The target was prephenate dehydratase from Acidobacteriota, possibly a single domain of the enzyme.

Target sequence: MIVAIQGILGSYSEEAANLLLKDEFSVLECDSFKSVFLALTEERADFAVIPVWNKVIGKITQNVTAINEFGFTKLNSLELPIHHVLVGTTDSTFEQLEIITSQPEAIEQCKRFFLQNPQLSIRAGKDTAMSVKQIVEQGDSRIAAIGSKRAAALYGGKILKENLSDNSENSTLFYLIRKGRQIC

Starting minibinder sequence: DDYDYNNYYIVGAMPMKDNKVAFLVLHKGEYRMVVVPATDLAKAFLKEYLSQGKPIRLSKKEFKKLIGL

The two are predicted to dock like this:
């Protein structure tokens, strides 16, 4: 059983997939939501896990529209609490940081943090889990990423701060979907 | 949501101590923190942002004025 997600292992989409599916599955890591939808349509994946709403940013209209237009079948849903943490290298301290990286959606979920720390430069990346993986691999103690506790543990990062989200009750609604009935 | 790649957008704003304002600005996919004196212009953008809670679109000219160029 193959489940397509946008992102890599350690993403919130992978966490949601682990909670939505009881059986063993393989993850198909996609660079974009468009690639996820194509993987379902072309039957390279049996299922996908797709975010459709977030408490801070609201409805994820592009994904809702795509699910409807492709005729994907919703099998289940999960509201996953989102707890953004600041992840540095093992030698990092918050005071040494110069650059914070993450995907645009995570940056916009953590605006208060950035406004309170205007000395920090921001580098937009493609996803939170990749941002964590990259800063740990690069080993530069002046760079940190916004991501999950799971990504920090998986890739060996140090949690420098917790509770970065603008809303302490931040959550994302994920759908488990599959290819629907054939629609010409 | 509907960001024009070439425009500047205030996507966050906060008053700071010492009569300053912090802005989170998006331009061409890049986020930048900008701290400026609380001029009449900066206060106007702060007030507008806080009143609507939505991104404020800026021209390049308006952005340059905001940062003192």
């Amino acid at each position: 059983m193959i489940v397509a997600i946008q992102g890599i292992l350690g993403s919130y989409s992978e966490e949601a997939a682990n909670l939505l599916l009881k059986d063993e599955f393989s993850v198909l890591e996609c660079d974009s939501f468009k690639s996820v939808f194509l993987a379902l349509t072309e039957e390279r994946a049996d299922f996908a896990v797709i975010p459709v709403w977030n408490k801070v940013i609201g409805k994820i209209t592009q994904n809702v529209t795509a699910i409807n237009e492709f005729g994907f079948t919703k099998l289940n849903s999960l509201e996953l609490p989102i707890h953004h943490v600041l992840v540095g290298t093992t030698d990092s301290t918050f005071e040494q940081l110069e650059i914070i990286t993450s995907q645009p959606e995570a940056i916009e979920q953590c605006k208060r943090f950035f406004l309170q720390n205007p000395q920090l430069s921001i580098r937009a990346g493609k996803d939170t889990a990749m941002s964590v993986k990259q800063i740990v691999e690069q080993g530069d103690s002046r760079i940190a990423a916004i991501g999950s506790k799971r990504a920090a543990a998986l890739y060996g990062g140090k949690i420098l701060k917790e509770n970065l989200s603008d809303n302490s009750e931040n959550s994302t609604l994920f759908y488990l979907i599959r290819k629907g009935r054939q629609i010409c | 949501d509907d960001y024009d790649y070439n425009n500047y957008y205030i996507v966050g704003a906060m008053p700071m101590k010492d009569n300053k304002v912090a802005f989170l600005v998006l331009h061409k996919g890049e986020y930048r923190m900008v701290v400026v004196p609380a001029t009449d212009l900066a206060k106007a953008f702060l007030k507008e942002y806080l009143s609507q809670g939505k991104p404020i679109r800026l021209s390049k000219k308006e952005f340059k004025k905001l940062i003192g160029l």

All structures here were computed, and every binding outcome is a prediction drawn from them rather than a measurement.

## Step 1: V11Y

Val11, on the binder's first strand, hydrogen-bonded through its backbone to the target's Lys111. Predicted effect on affinity, V11Y: essentially none. The tyrosine packed against the target's Glu108, but the backbone bond disappeared, so gain and loss may have cancelled. The starting sequence remained the working design.

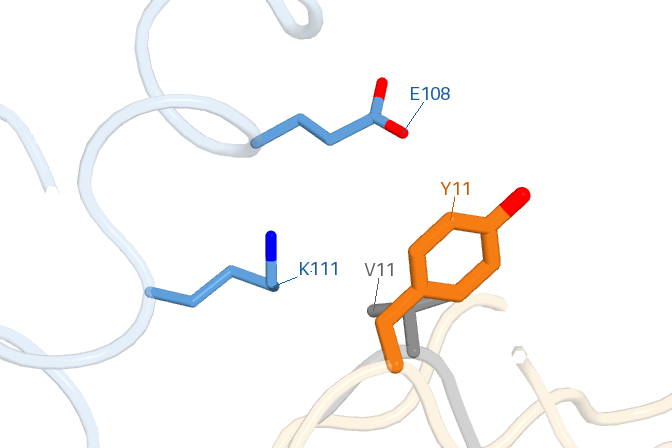
V11Y beside the target's Glu108 and Lys111, with the old side chain gray, the new one orange and target residues blue. These views use one predicted model apiece and draw its polar contacts as dashes; a bond that most other predictions lack is treated as absent in the text.

## Step 2: M33F

Met33, on the binder's third strand, lay against a hydrophobic patch formed by the target's Phe114, Leu115, Pro118 and Ile122. Given M33F, the model expected greatly diminished binding. No reliable pose emerged. Phenylalanine is hydrophobic too, but its broad, rigid ring probably could not fit where the flexible methionine had. Met33 stayed.

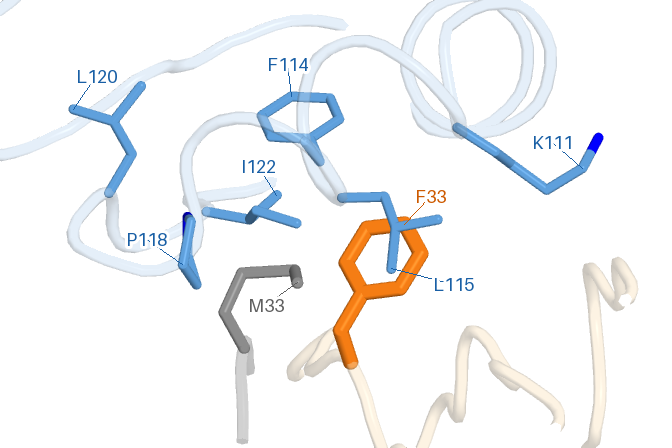
M33F with target residues including Phe114, Leu115, Pro118 and Ile122.

## Step 3: L24T

Leu24, on the binder's second strand, rested against the target's Lys111. After L24T, the modelled interface was plausibly far less stable. The variant could not be placed with confidence. Lysine has a long hydrocarbon stem, which the shorter, more polar threonine may have covered poorly. The mutation was dropped.

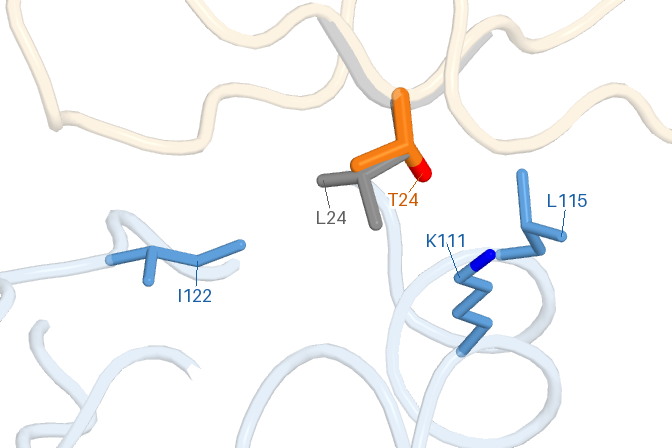
L24T laid onto the earlier design's pose, with the target's Lys111, Leu115 and Ile122.

## Step 4: M14H

Met14, on the binder's first strand, packed against the target's helical residues Arg112, Leu115 and Gln116. Against the working design, the M14H variant lost heavily on predicted affinity. Its placement was uncertain. A compact, polar ring presumably could not follow the helix surface as methionine's long nonpolar chain did. Met14 was retained.

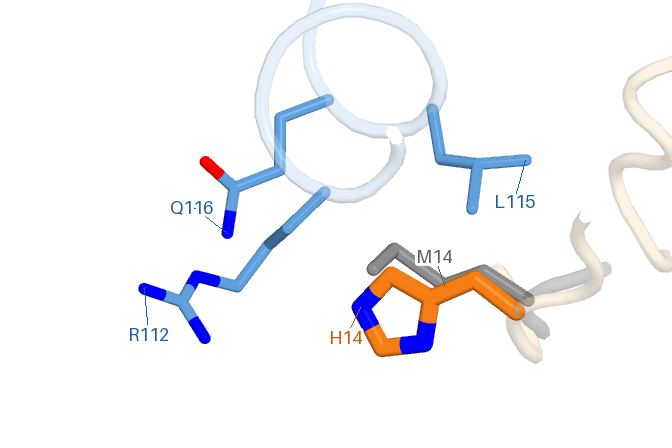
M14H with the target's Arg112, Leu115 and Gln116.

## Step 5: V11D

This mutation put an acid in place of the binder's Val11, whose backbone bonded to the target's Lys111. Predicted effect on affinity, V11D: strongly detrimental. Asp11 packed against Lys111 and formed a salt bridge with it, but also sat close to the target's negatively charged Glu108. The pose shifted: the binder's Met14 left Gln116, and its Tyr31 lost both the contact with Pro104 and the hydrogen bond to Glu108. Repulsion and these losses likely outweighed the salt bridge, and the mutation was discarded.

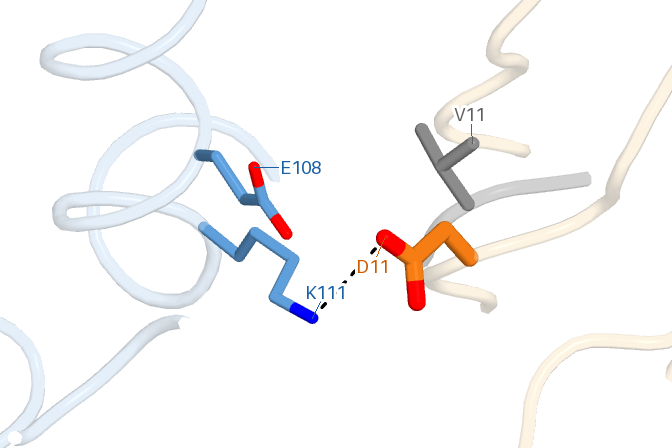
V11D with the target's Glu108 and Lys111.

## Step 6: L24E

Glutamate replaced the binder's Leu24, which leaned on the target's Lys111. Given L24E, the model expected much weaker binding. It found no convincing pose. An acid beside a lysine might seem attractive, but leucine's role was probably nonpolar packing, and shielding a charge from water is costly. Leu24 stayed.

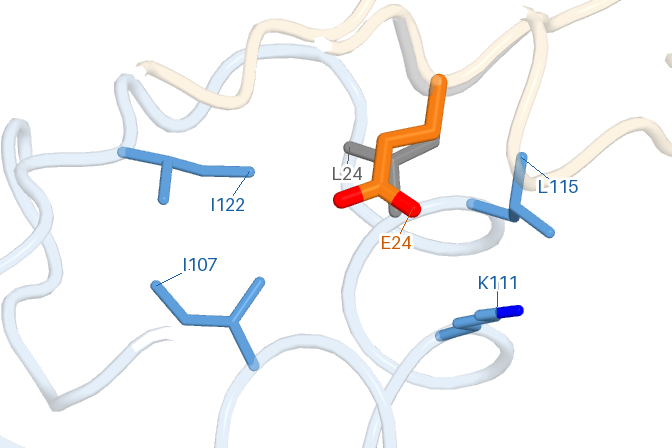
L24E laid onto the earlier design's pose, with the target's Ile107, Lys111, Leu115 and Ile122.

## Step 7: F23R

Phe23, on the binder's second strand, only grazed the target's Leu115. After F23R, the computed interface was plausibly much less stable. Arginine made the same marginal contact, so the contacts did not explain the result. Phenylalanine may have supported the binder's own fold, and it was kept.

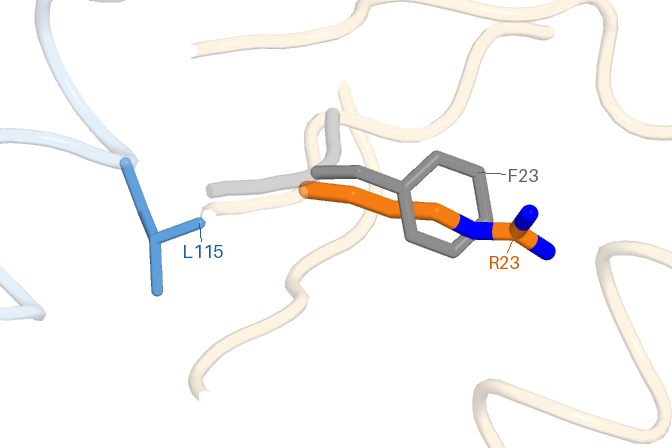
F23R with the target's Leu115.

## Step 8: G12V

Gly12, on the binder's first strand, made only faint contact with the target's Leu115. Against the working design, the G12V variant fell far behind on predicted affinity. No dependable complex was obtained. Having no side chain, glycine may have let the strand approach the target's helix, whereas a branched valine would crowd it. The working design was unchanged.

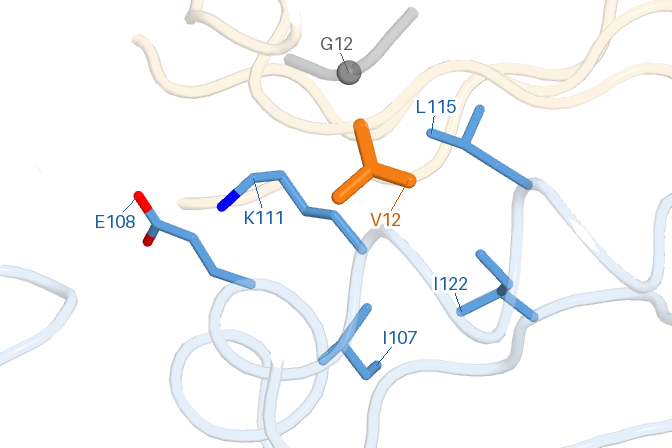
G12V with the target's Ile107, Glu108, Lys111, Leu115 and Ile122.

## Step 9: M14P

Proline replaced the binder's Met14, which spanned the target's Arg112, Leu115 and Gln116. Predicted effect on affinity, M14P: severely detrimental. The model could not settle on a pose. Proline lacks both methionine's reach and a backbone amide hydrogen, so it may have removed packing and distorted the strand. It was not carried forward.

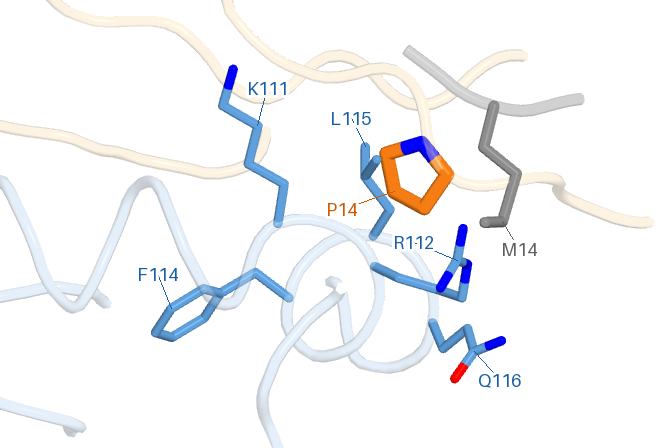
M14P laid onto the earlier design's pose, with target residues including Arg112, Leu115 and Gln116.

## Step 10: V11N

Asparagine replaced the binder's Val11, whose link to the target was the backbone bond to Lys111. Given V11N, the model expected improved binding. Asn11 preserved that bond and added a hydrogen bond to the target's Glu108. Asparagine resembles aspartate in size, but its neutral amide can donate a hydrogen bond to the carboxylate that aspartate would repel. Unlike tyrosine, it reached Glu108 without giving up Lys111, which likely explained the gain. This variant became the working design.

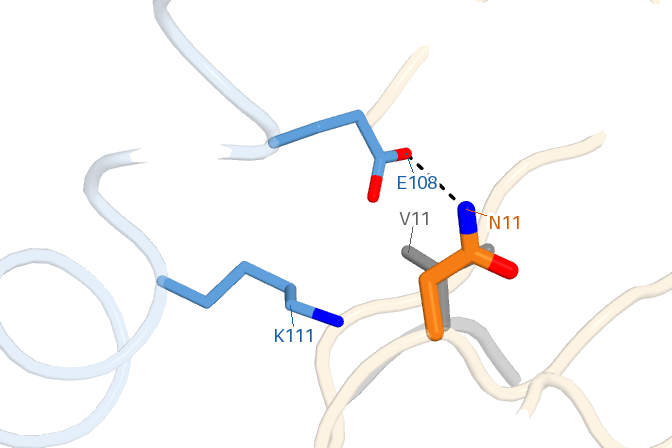
V11N with the target's Glu108 and Lys111.

## Step 11: L24Q

Glutamine was substituted for the binder's Leu24, still packed on the target's Lys111. After L24Q, the modelled interface was plausibly far less stable. No trustworthy pose was found. Since this neutral amide fared poorly, as glutamate and threonine had, the common problem was probably loss of leucine's nonpolar bulk rather than charge alone. Leu24 was retained.

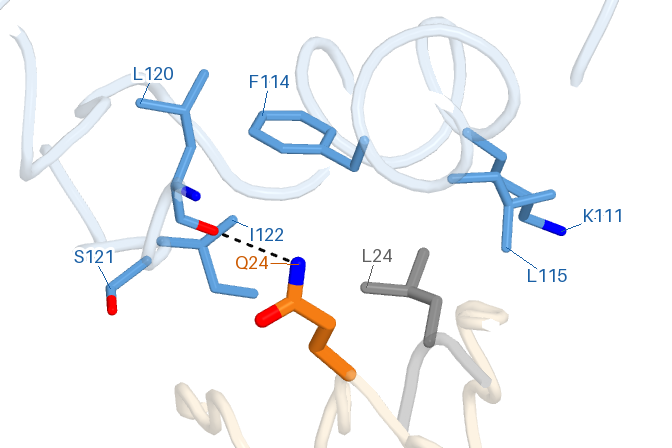
L24Q with target residues including Lys111, Phe114, Leu115 and Ile122.

## Step 12: M33V

Valine replaced the binder's Met33, which covered the target's Phe114, Leu115, Pro118 and Ile122. Against the working design, the M33V variant won on predicted affinity. Val33 held on to Phe114, Leu115 and Pro118 but no longer reached Ile122, and the binder's Met16 lost a contact with Pro118. The contacts alone therefore did not account for the gain. Valine favors strands and has little flexibility to lose on binding, and it may have fitted a space too tight for phenylalanine. M33V joined V11N in the working design.

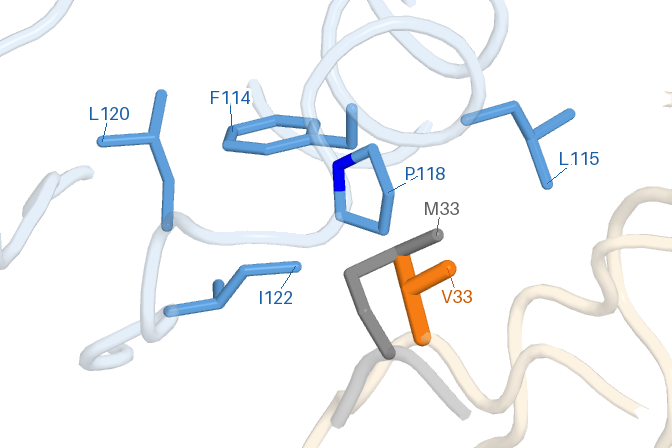
M33V with target residues including Phe114, Leu115, Pro118 and Ile122.

## Step 13: S51R

Ser51, on the binder's first helix, had no persistent contact with the target. Predicted effect on affinity, S51R: negligible. Arginine found no lasting partner either, presumably because the position lay outside the interface. The mutation was not adopted.

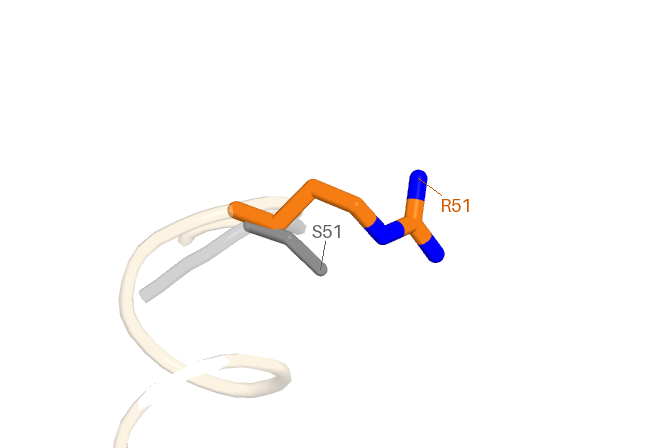
S51R, with no target residue near enough to be drawn.

## Step 14: M14V

Valine replaced the binder's Met14, which lay across the target's Arg112, Leu115 and Gln116. Given M14V, the model expected diminished binding. Val14 touched only Leu115. Its nonpolar, strand-friendly character may explain why the loss was milder than with histidine or proline, but it appeared too short to reach Arg112 and Gln116. Met14 stayed.

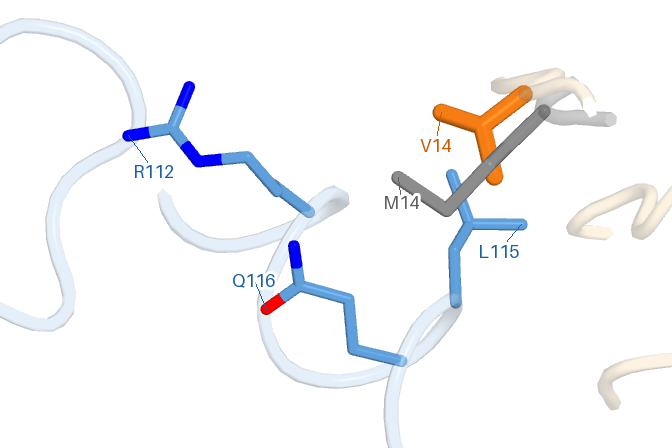
M14V with the target's Arg112, Leu115 and Gln116.

## Step 15: Y31Q

Tyr31, on the binder's third strand, packed against the target's Pro104, Ile107, Glu108 and Ile122 and hydrogen-bonded to Glu108. After Y31Q, the computed interface was plausibly much less stable. The binder adopted a different pose, in which Gln31 touched the target's Pro118, made a backbone-to-backbone hydrogen bond with Leu115 and bonded to the backbone of Leu120. These new bonds apparently could not make up for the aromatic ring, which had likely anchored the original pose. Tyr31 was kept.

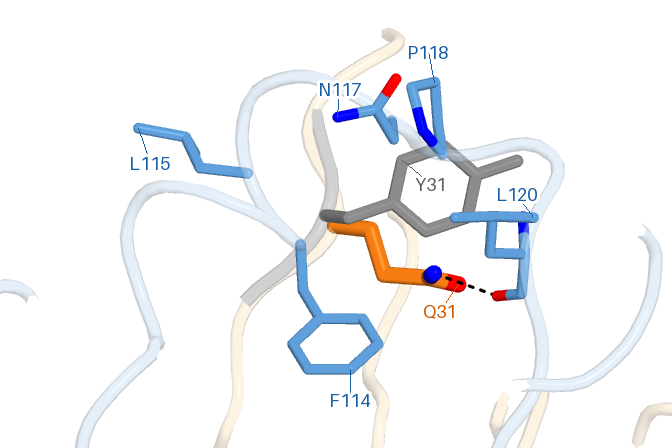
Y31Q, with the old binder laid onto the new pose and target residues including Leu115, Pro118 and Leu120.

## Step 16: V33R

Arginine replaced the binder's Val33, which sat on the target's Phe114, Leu115 and Pro118. Against the working design, the V33R variant lost by a wide margin on predicted affinity. It yielded no credible pose. A long, charged side chain probably suited this hydrophobic patch in neither size nor chemistry, and Val33 remained.

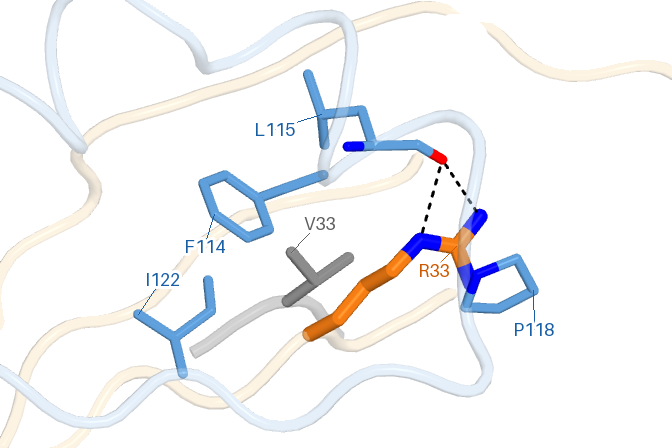
V33R with the target's Phe114, Leu115, Pro118 and Ile122.

## Final design and target preferences

The best design overall was V11N+M33V. Its interface was modelled with confidence, and it was predicted to bind far better than the starting design.

Final sequence: DDYDYNNYYINGAMPMKDNKVAFLVLHKGEYRVVVVPATDLAKAFLKEYLSQGKPIRLSKKEFKKLIGL

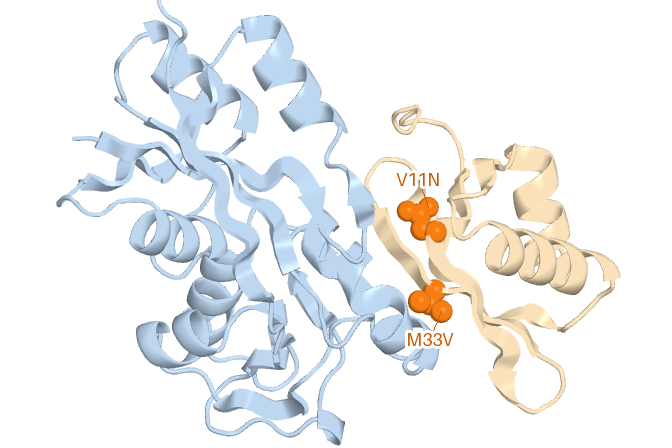
The final complex, with the target pale blue, the binder pale orange and the side chains changed by V11N+M33V as orange spheres.

The predictions favored a binder that laid its strands across the target's surface from Pro104 to Ile122, with mostly nonpolar packing and a few well-placed hydrogen bonds. At binder position 11, they favored a small, neutral donor, asparagine, which bonded to the target's Glu108 while its backbone held Lys111. At position 33, they favored a compact hydrophobic residue, valine, against Phe114, Leu115 and Pro118.

The other main binder positions did best unchanged: a long nonpolar Met14 across the target's Arg112, Leu115 and Gln116, a hydrophobic Leu24 on Lys111, and an aromatic Tyr31 covering Pro104, Ile107 and Ile122 while bonding to Glu108. The binder's Val35 also packed on Pro118 and its Tyr49 hydrogen-bonded to Lys111, though neither was varied. Gly12 and Phe23 appeared worth preserving despite their slight contact, on the evidence of one substitution each.

On the binder, the predictions argued against an acid at position 11, polar side chains at 24, shorter or ring-shaped ones at 14, loss of the ring at 31, and a bulky or charged residue at 33. Although the target displayed Lys111 and Arg112, neither acid introduced near Lys111 improved predicted binding.